The binder covers a largely loop-built surface of a DinB-like domain-containing protein. Exposed aromatic side chains lie between an acidic loop and a loop rich in tryptophan and proline, with helices alongside.

Target sequence: MTAPKQTLLRYLGKERAALLATLDGLDDRQVRWPLTPSGTNLLGIVKHTASVSLGYFGETFGRDHGQALPWFDEDAELNADMWATADESREQIVALYEESARQADATIEALELDSPGRVPWWRPEKADVTLGQIIVHMIAETAHHAGHADIVRELLLDAPPTQDPNLPGWTPERWAAYRTQLEQIADAAHSGR

Starting design, a three-helix minibinder of 63 residues: SRRRERILRKIRKRLRRAIQMGPPDFNLEEQLIDAMYEYFGEPNDEEPEDVREIYEEYEEILR

The two are predicted to dock like this:
Amino acid sequence: MTAPKQTLLRYLGKERAALLATLDGLDDRQVRWPLTPSGTNLLGIVKHTASVSLGYFGETFGRDHGQALPWFDEDAELNADMWATADESREQIVALYEESARQADATIEALELDSPGRVPWWRPEKADVTLGQIIVHMIAETAHHAGHADIVRELLLDAPPTQDPNLPGWTPERWAAYRTQLEQIADAAHSGR
Amino acid sequence: SRRRERILRKIRKRLRRAIQMGPPDFNLEEQLIDAMYEYFGEPNDEEPEDVREIYEEYEEILR
Repeated sequence: MTAPKQTLLRYLGKERAALLATLDGLDDRQVRWPLTPSGTNLLGIVKHTASVSLGYFGETFGRDHGQALPWFDEDAELNADMWATADESREQIVALYEESARQADATIEALELDSPGRVPWWRPEKADVTLGQIIVHMIAETAHHAGHADIVRELLLDAPPTQDPNLPGWTPERWAAYRTQLEQIADAAHSGR
Repeated sequence: SRRRERILRKIRKRLRRAIQMGPPDFNLEEQLIDAMYEYFGEPNDEEPEDVREIYEEYEEILR
């Protein structure tokens, strides 16, 4: 495997792991709970990301992923890919996610970065792509969703993350004072309107 | 007709997938232009009711 392909795989794998890790230690209610007005929830993000990966690394390169994705059927409810139904267990969604990762890696290992593909749901004039382009697309897609999942998890737990090396290891009291300071600064900016 | 129905189903499926899975620069009006070309096979100023209904459905959803 070439050094550029190894780098892309490492970044994609890192983002996949970060997203999946947001489920750790949460119960089945918590992973489904909507945290934003648009209904953003952890298990839905995992389901969505798995589904997108199967399409981009499968269909784009003429590979059959063999997974039933009824939430993409033309008669499915819109946003059906963004939440797990009562009949779709956490274990099933995680298994789908892990299978999507395995199939994506198999596609990446089998092809070259300049190998051509065609994305069936893109505009016809933009639909011709390369493997390299799709890997970058999926890194960006997965990272974007992992960032959302991090925020959703923080809101669920009502606590700052304990394992983020980019954040200070403050006490709850120090975090509360910090938030109060930020709120006061934001209020001052509003008064200045 | 059965050909027209197949084309409309493909257009709806592609648009749905594009909204959910994203191309980087998604634009609903550009998707409609492509859909009309696909429906007629060439540029046409006639907007079929069936294509317009699909566009309006997704425009409302995106608002």

All structures and outcomes here are computed, not measured: effects on binding are inferred from how modelled complexes score. Every substitution is in the binder, and each mutant is compared with the reference, the best design up to that point.

## Position 16

What does p.Arg16Lys do in the first helix? It scores about level with the starting design, which remains the reference. Like arginine, lysine donates hydrogen bonds to the backbone of target Asp73 and Ala76 and rests against Leu78, though the bond to Glu77 goes. Either long, positive side chain seems to suit this acidic loop.

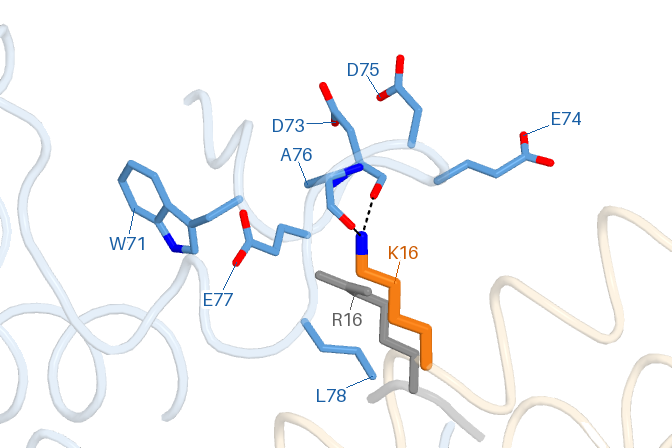
The p.Arg16Lys site beside target Asp73, Ala76, Glu77 and Leu78, with the old side chain gray, the new one orange and target residues blue. Here and below, any dashes link polar atoms that lie close in one sampled model; the description keeps to bonds found in a majority of the models.

## Position 34

How does p.Asp34Glu fare in the second helix? It scores below the reference and is dropped. Aspartate forms a salt bridge with target Arg123 and touches Pro124. Glutamate keeps the charge and adds one carbon, but this mutant cannot be placed reliably on the target, so its contacts offer no explanation.

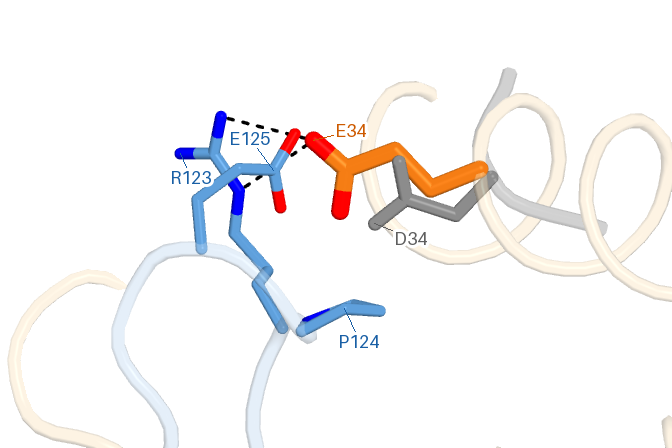
The p.Asp34Glu substitution with target Arg123, Pro124 and Glu125.

## Positions 31 and 34

What if p.Gln31Phe accompanies p.Asp34Glu? The pair is superior by the score and becomes the reference. Glutamine only grazes target Trp121 and Arg123, whereas phenylalanine lies against Trp122 and Arg123. Binder Glu34 keeps the Arg123 salt bridge and reaches the backbone of target Glu125. Since p.Asp34Glu alone loses ground, phenylalanine makes the difference here, perhaps by steadying the helix against the loop.

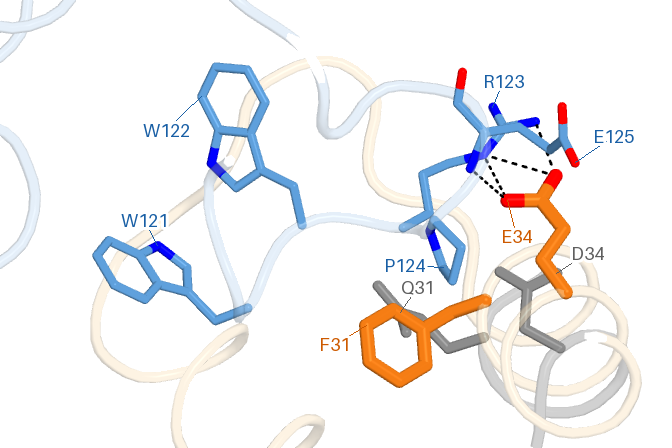
The p.Gln31Phe and p.Asp34Glu substitutions beside target Trp121 through Glu125.

## Position 16 in a new background

Does p.Arg16Lys matter in this setting? The score is essentially unchanged, and arginine stays. Here arginine bonds to the backbone of target Ala76, while lysine also reaches Asp73 and Glu74; both touch Leu78. More hydrogen bonds in a model need not mean stronger predicted binding.

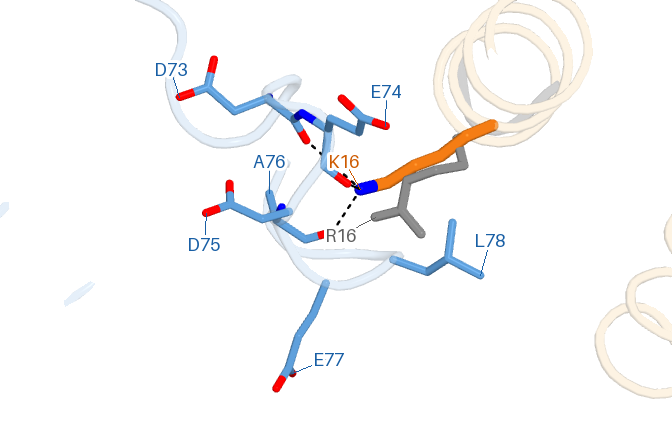
The p.Arg16Lys substitution along target Asp73 through Leu78.

## Positions 23 and 38

What comes of p.Pro23Ala with p.Glu38Tyr? This mutant scores above the reference and replaces it. In the binder's first loop, alanine makes lighter contact with target Trp122 than proline does. In the second helix, tyrosine trades glutamate's salt bridge to target Arg118 for a hydrogen bond and close packing, while still touching Pro124. The ring's broad face may help, but this pair cannot apportion the credit.

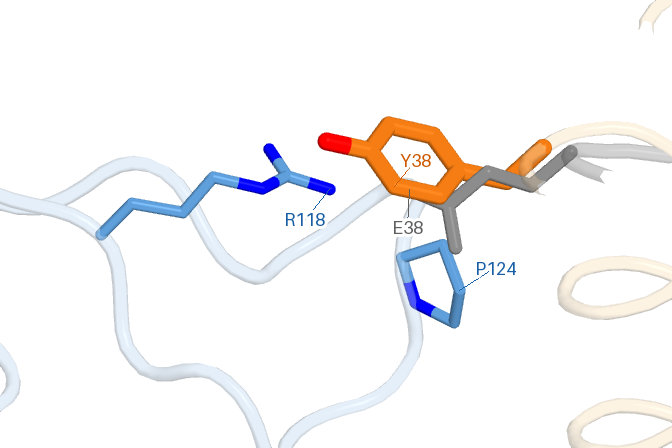
The p.Glu38Tyr substitution with target Arg118 and Pro124.

## Positions 20 and 24

How do p.Gln20Met and p.Pro24Ser perform together? They score far below the reference and are discarded. Binder Gln20 bonds to the backbone of target Trp71 and Leu78, and binder Pro24 nestles against target Trp122 and His137. The mutant has no dependable modelled position. Methionine lacks glutamine's amide and serine lacks proline's rigid ring, so either could be responsible.

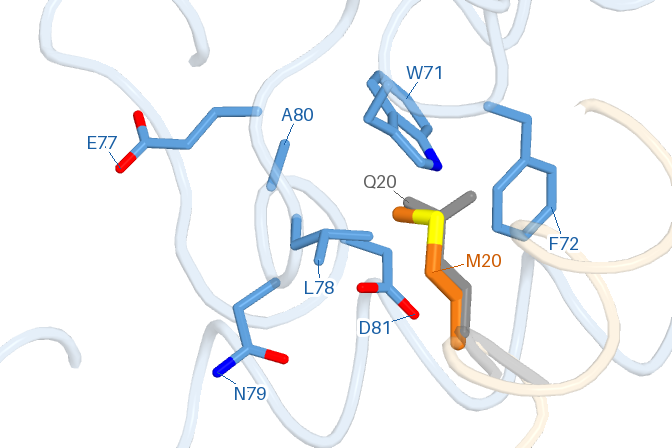
The p.Gln20Met substitution near target Trp71, Phe72, Leu78 and Asp81.

## Positions 24 and 34

What follows from p.Pro24Ala with p.Glu34Pro? The mutant is far inferior by the score, and neither substitution is kept. How it would sit on the target is uncertain. It gives up the ring that meets target Trp122 and His137 and the charge that pairs with Arg123. Proline may also distort the second helix, but these effects cannot be separated.

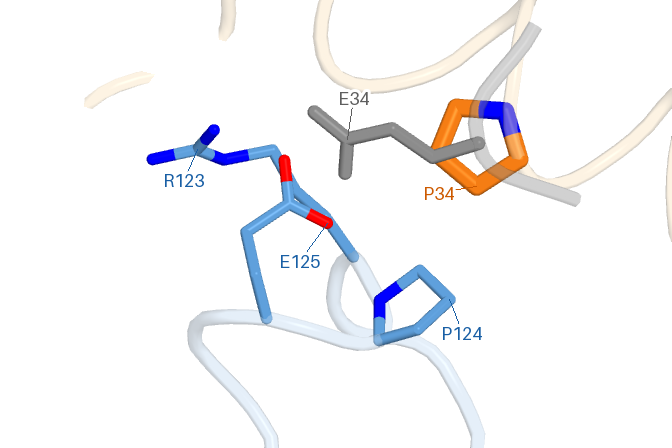
The p.Glu34Pro substitution beside target Arg123, Pro124 and Glu125.

## Position 30

What is the effect of p.Glu30Asp? It scores above the reference and is carried forward. Both acids form a salt bridge with target Arg123 from the second helix, but aspartate also fits against that side chain, and the backbone of binder Asp25 gains a hydrogen bond to it. The shorter acid plausibly allows a snugger fit.

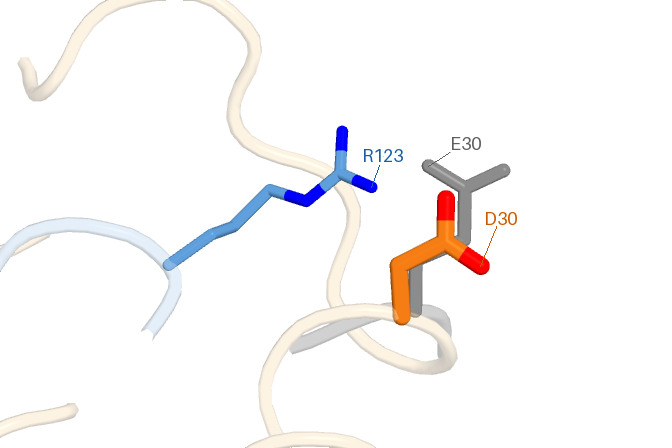
The p.Glu30Asp substitution with target Arg123.

## Position 38

What happens with the reversion p.Tyr38Glu? It is inferior by the score, so tyrosine stays. Glutamate restores the salt bridge to target Arg118 and still touches Pro124, but loses the ring's packing against the arginine. This isolates a contribution from Tyr38 and suggests that covering this patch is worth more than matching its charge.

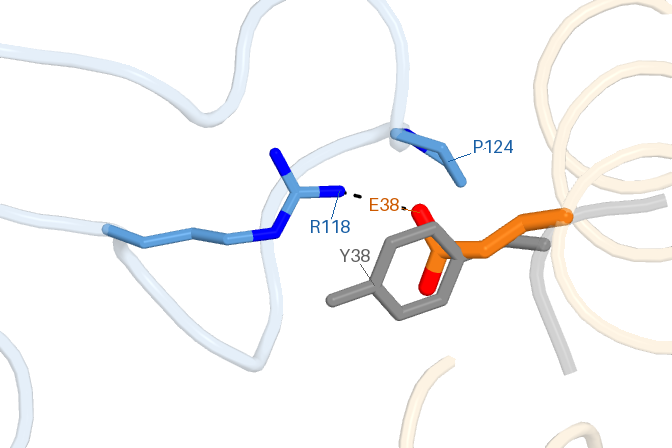
The p.Tyr38Glu substitution with target Arg118 and Pro124.

## Positions 33 and 34

How does p.Ile33Asp fare with p.Glu34Asp? The pair scores far below the reference and is set aside. Neither residue at position 33 touches the target consistently, though replacing isoleucine with a charge could unsettle the binder's fold. At 34, aspartate keeps the salt bridge to target Arg123 but loses the hydrogen bond to the Glu125 backbone. Either substitution might contribute.

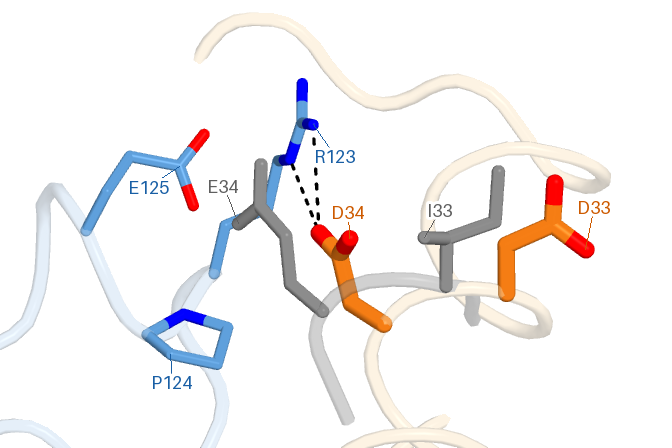
The p.Ile33Asp and p.Glu34Asp substitutions, with target Arg123, Pro124 and Glu125.

## Positions 16 and 42

What does p.Arg16Lys do alongside p.Glu42Asp? The mutant scores on a par with the reference, which stands. Lysine keeps arginine's bonds to the backbone of target Asp73 and Ala76 and adds one to Glu74. Position 42, in a binder loop, makes no lasting target contact with either acid.

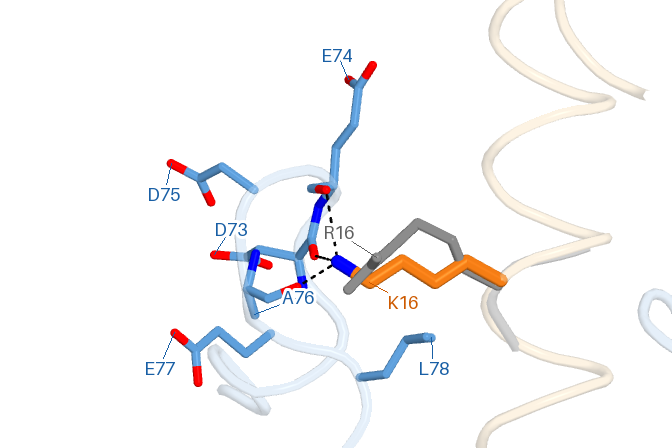
The p.Arg16Lys substitution beside target Asp73, Glu74, Ala76 and Leu78.

## Positions 44 and 61

What results from p.Asn44Thr with p.Ile61Leu? This mutant is far inferior by the score and is not kept. Loop position 44 stays clear of the interface, while leucine in the third helix meets target Leu78 more fully than isoleucine does. Meanwhile binder Gln20 loses its hold on Leu78, and binder Arg17 leaves target Phe72. The first helix may have shifted, though the cause is unclear.

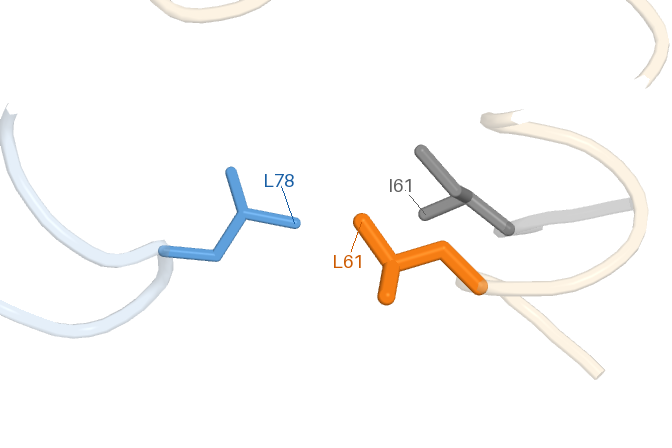
The p.Ile61Leu substitution with target Leu78.

## Position 34 on its own

What does p.Glu34Asp do by itself? It scores far below the reference, so glutamate remains. The salt bridge to target Arg123 survives, but the packing along Arg123 to Glu125 and the bond to the Glu125 backbone disappear. Glutamate's reach appears important in this background, although the starting design, which lacks Phe31, scores higher with aspartate.

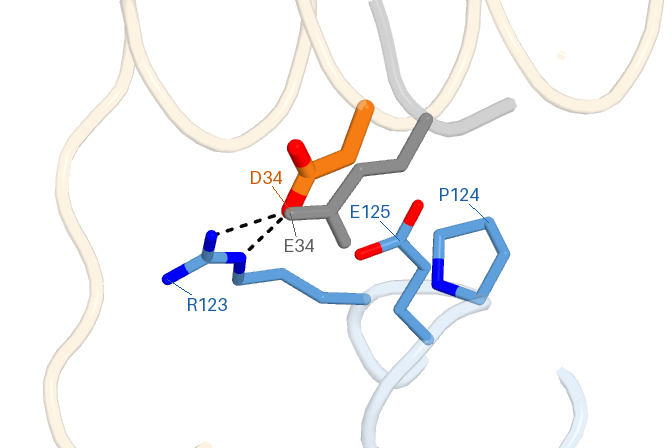
The p.Glu34Asp substitution beside target Arg123, Pro124 and Glu125.

## A branched side chain at 34

How does p.Glu34Val compare? It is far inferior by the score and is rejected. The prediction settles on no trustworthy arrangement of the complex. Valine can supply neither glutamate's salt bridge to target Arg123 nor its hydrogen bond to Glu125, and it is less at home in a helix.

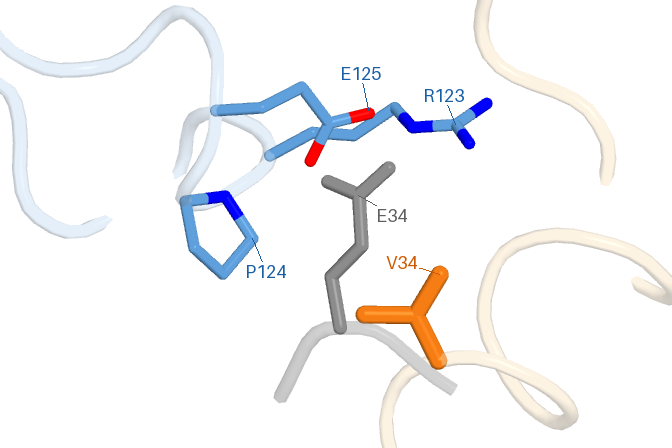
The p.Glu34Val substitution beside target Arg123, Pro124 and Glu125.

## Positions 21 and 23

What do p.Met21Val and p.Ala23Ile do together? They score below the reference and go no further. Valine keeps methionine's contacts with target Val52, Phe72 and Trp121 and adds Tyr56; isoleucine, like alanine, touches Trp122. However, binder Phe31 loses contact with Trp122. The branched side chains may alter the fit, but neither can be singled out.

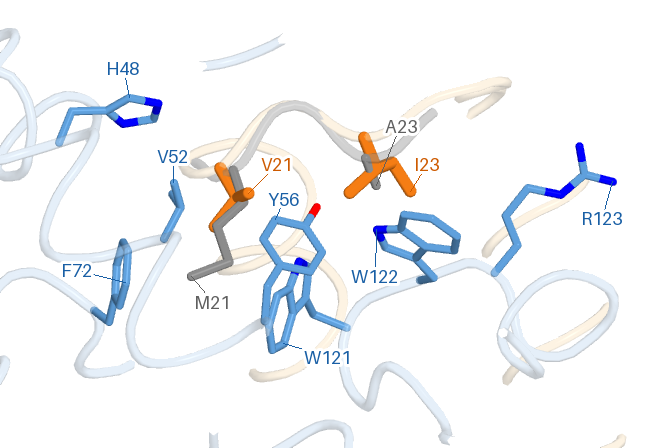
The p.Met21Val and p.Ala23Ile substitutions among target Val52, Tyr56, Phe72, Trp121 and Trp122.

## Positions 16 and 48

What is the outcome of p.Arg16Lys with p.Pro48Ile? The pair is superior by the score, and both enter the reference. Lysine again adds a bond to the backbone of target Glu74, while position 48, in the third helix, stays off the interface. Binder Asp30 even loses its salt bridge to target Arg123, so the contacts do not explain the gain. Lysine's earlier neutrality hints at an effect of Ile48 on the fold, but that substitution is not tested alone.

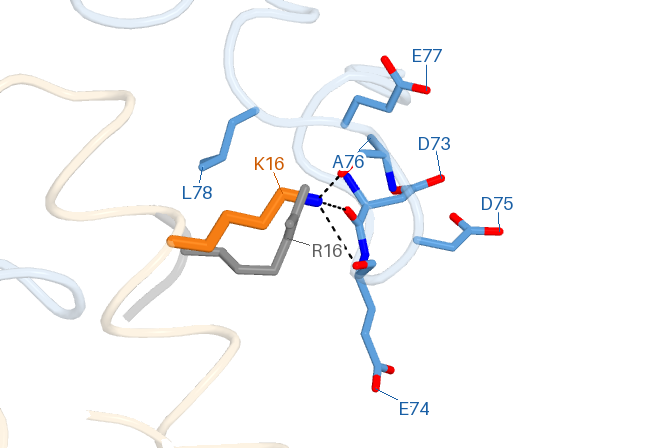
The p.Arg16Lys substitution along target Asp73 through Leu78.

## Position 14

How does p.Arg14Leu fare in the first helix? It scores above the reference and is adopted. Arginine bonds to the backbone of target Pro120 and Trp122, but brings its positive charge near Arg118. Leucine gives up those bonds while staying against Pro120 and Trp121. Binder Ala18 now meets Trp121, and binder Asp30 regains its salt bridge to target Arg123. Nonpolar packing without charge repulsion probably suits this spot better.

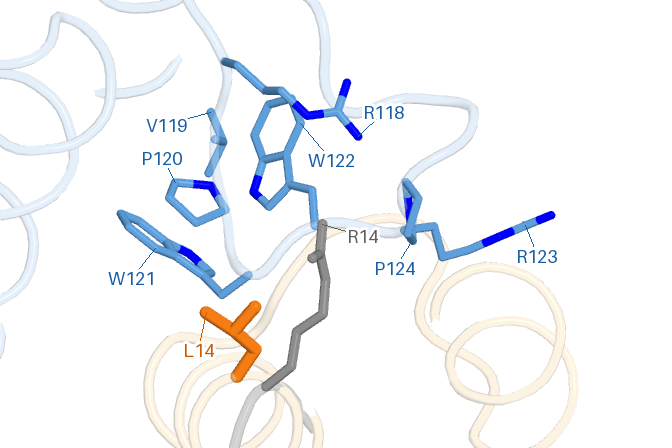
The p.Arg14Leu substitution near target Arg118, Pro120, Trp121 and Trp122.

## What this target wants

The best design overall is the p.Arg14Leu mutant, which also carries Lys16, Ala23, Asp30, Phe31, Glu34, Tyr38 and Ile48. It scores far above the starting design, and its interface is predicted with confidence.

Final sequence: SRRRERILRKIRKLLKRAIQMGAPDFNLEDFLIEAMYYYFGEPNDEEIEDVREIYEEYEEILR

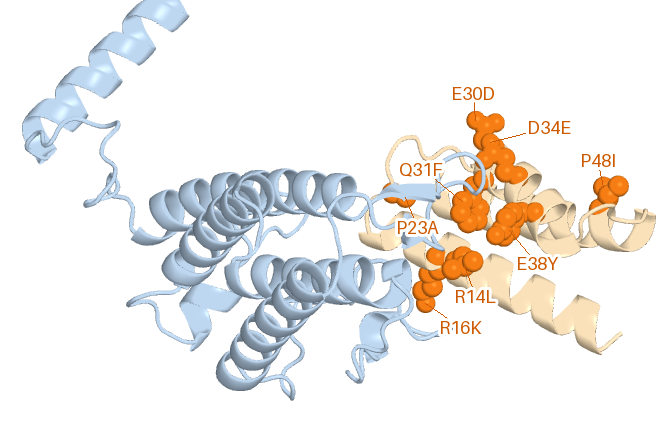
The final complex, with the target pale blue, the binder pale orange and side chains that differ from the start as orange spheres.

On the binder's first helix, the predictions favor nonpolar Leu14 against target Pro120 and Trp121, and accept lysine or arginine at 16 for the acidic loop's backbone. Binder Arg17 pairs with target Glu59, Gln20 bonds to the Trp71 backbone, and Met21 sits among Val52, Phe72 and Trp121. In the following loop, binder Pro24 meets target Trp122 and His137, and binder Asp25 pairs with target Lys126. None of these last five binder residues is varied alone, so their importance is inferred.

On the second helix, the predictions favor acids of particular lengths around target Arg123: aspartate at 30 and, with Phe31 present, glutamate at 34. They also favor aromatic rings, with Phe31 against target Trp122 and Arg123, and Tyr38 over target Arg118 and Pro124.

The models argue against shortening Glu34 or removing its charge in this setting, and against placing positive charge near target Arg118. Replacing binder Pro24 also calls for caution, since both mutants that do so score far lower, though each carries a second substitution.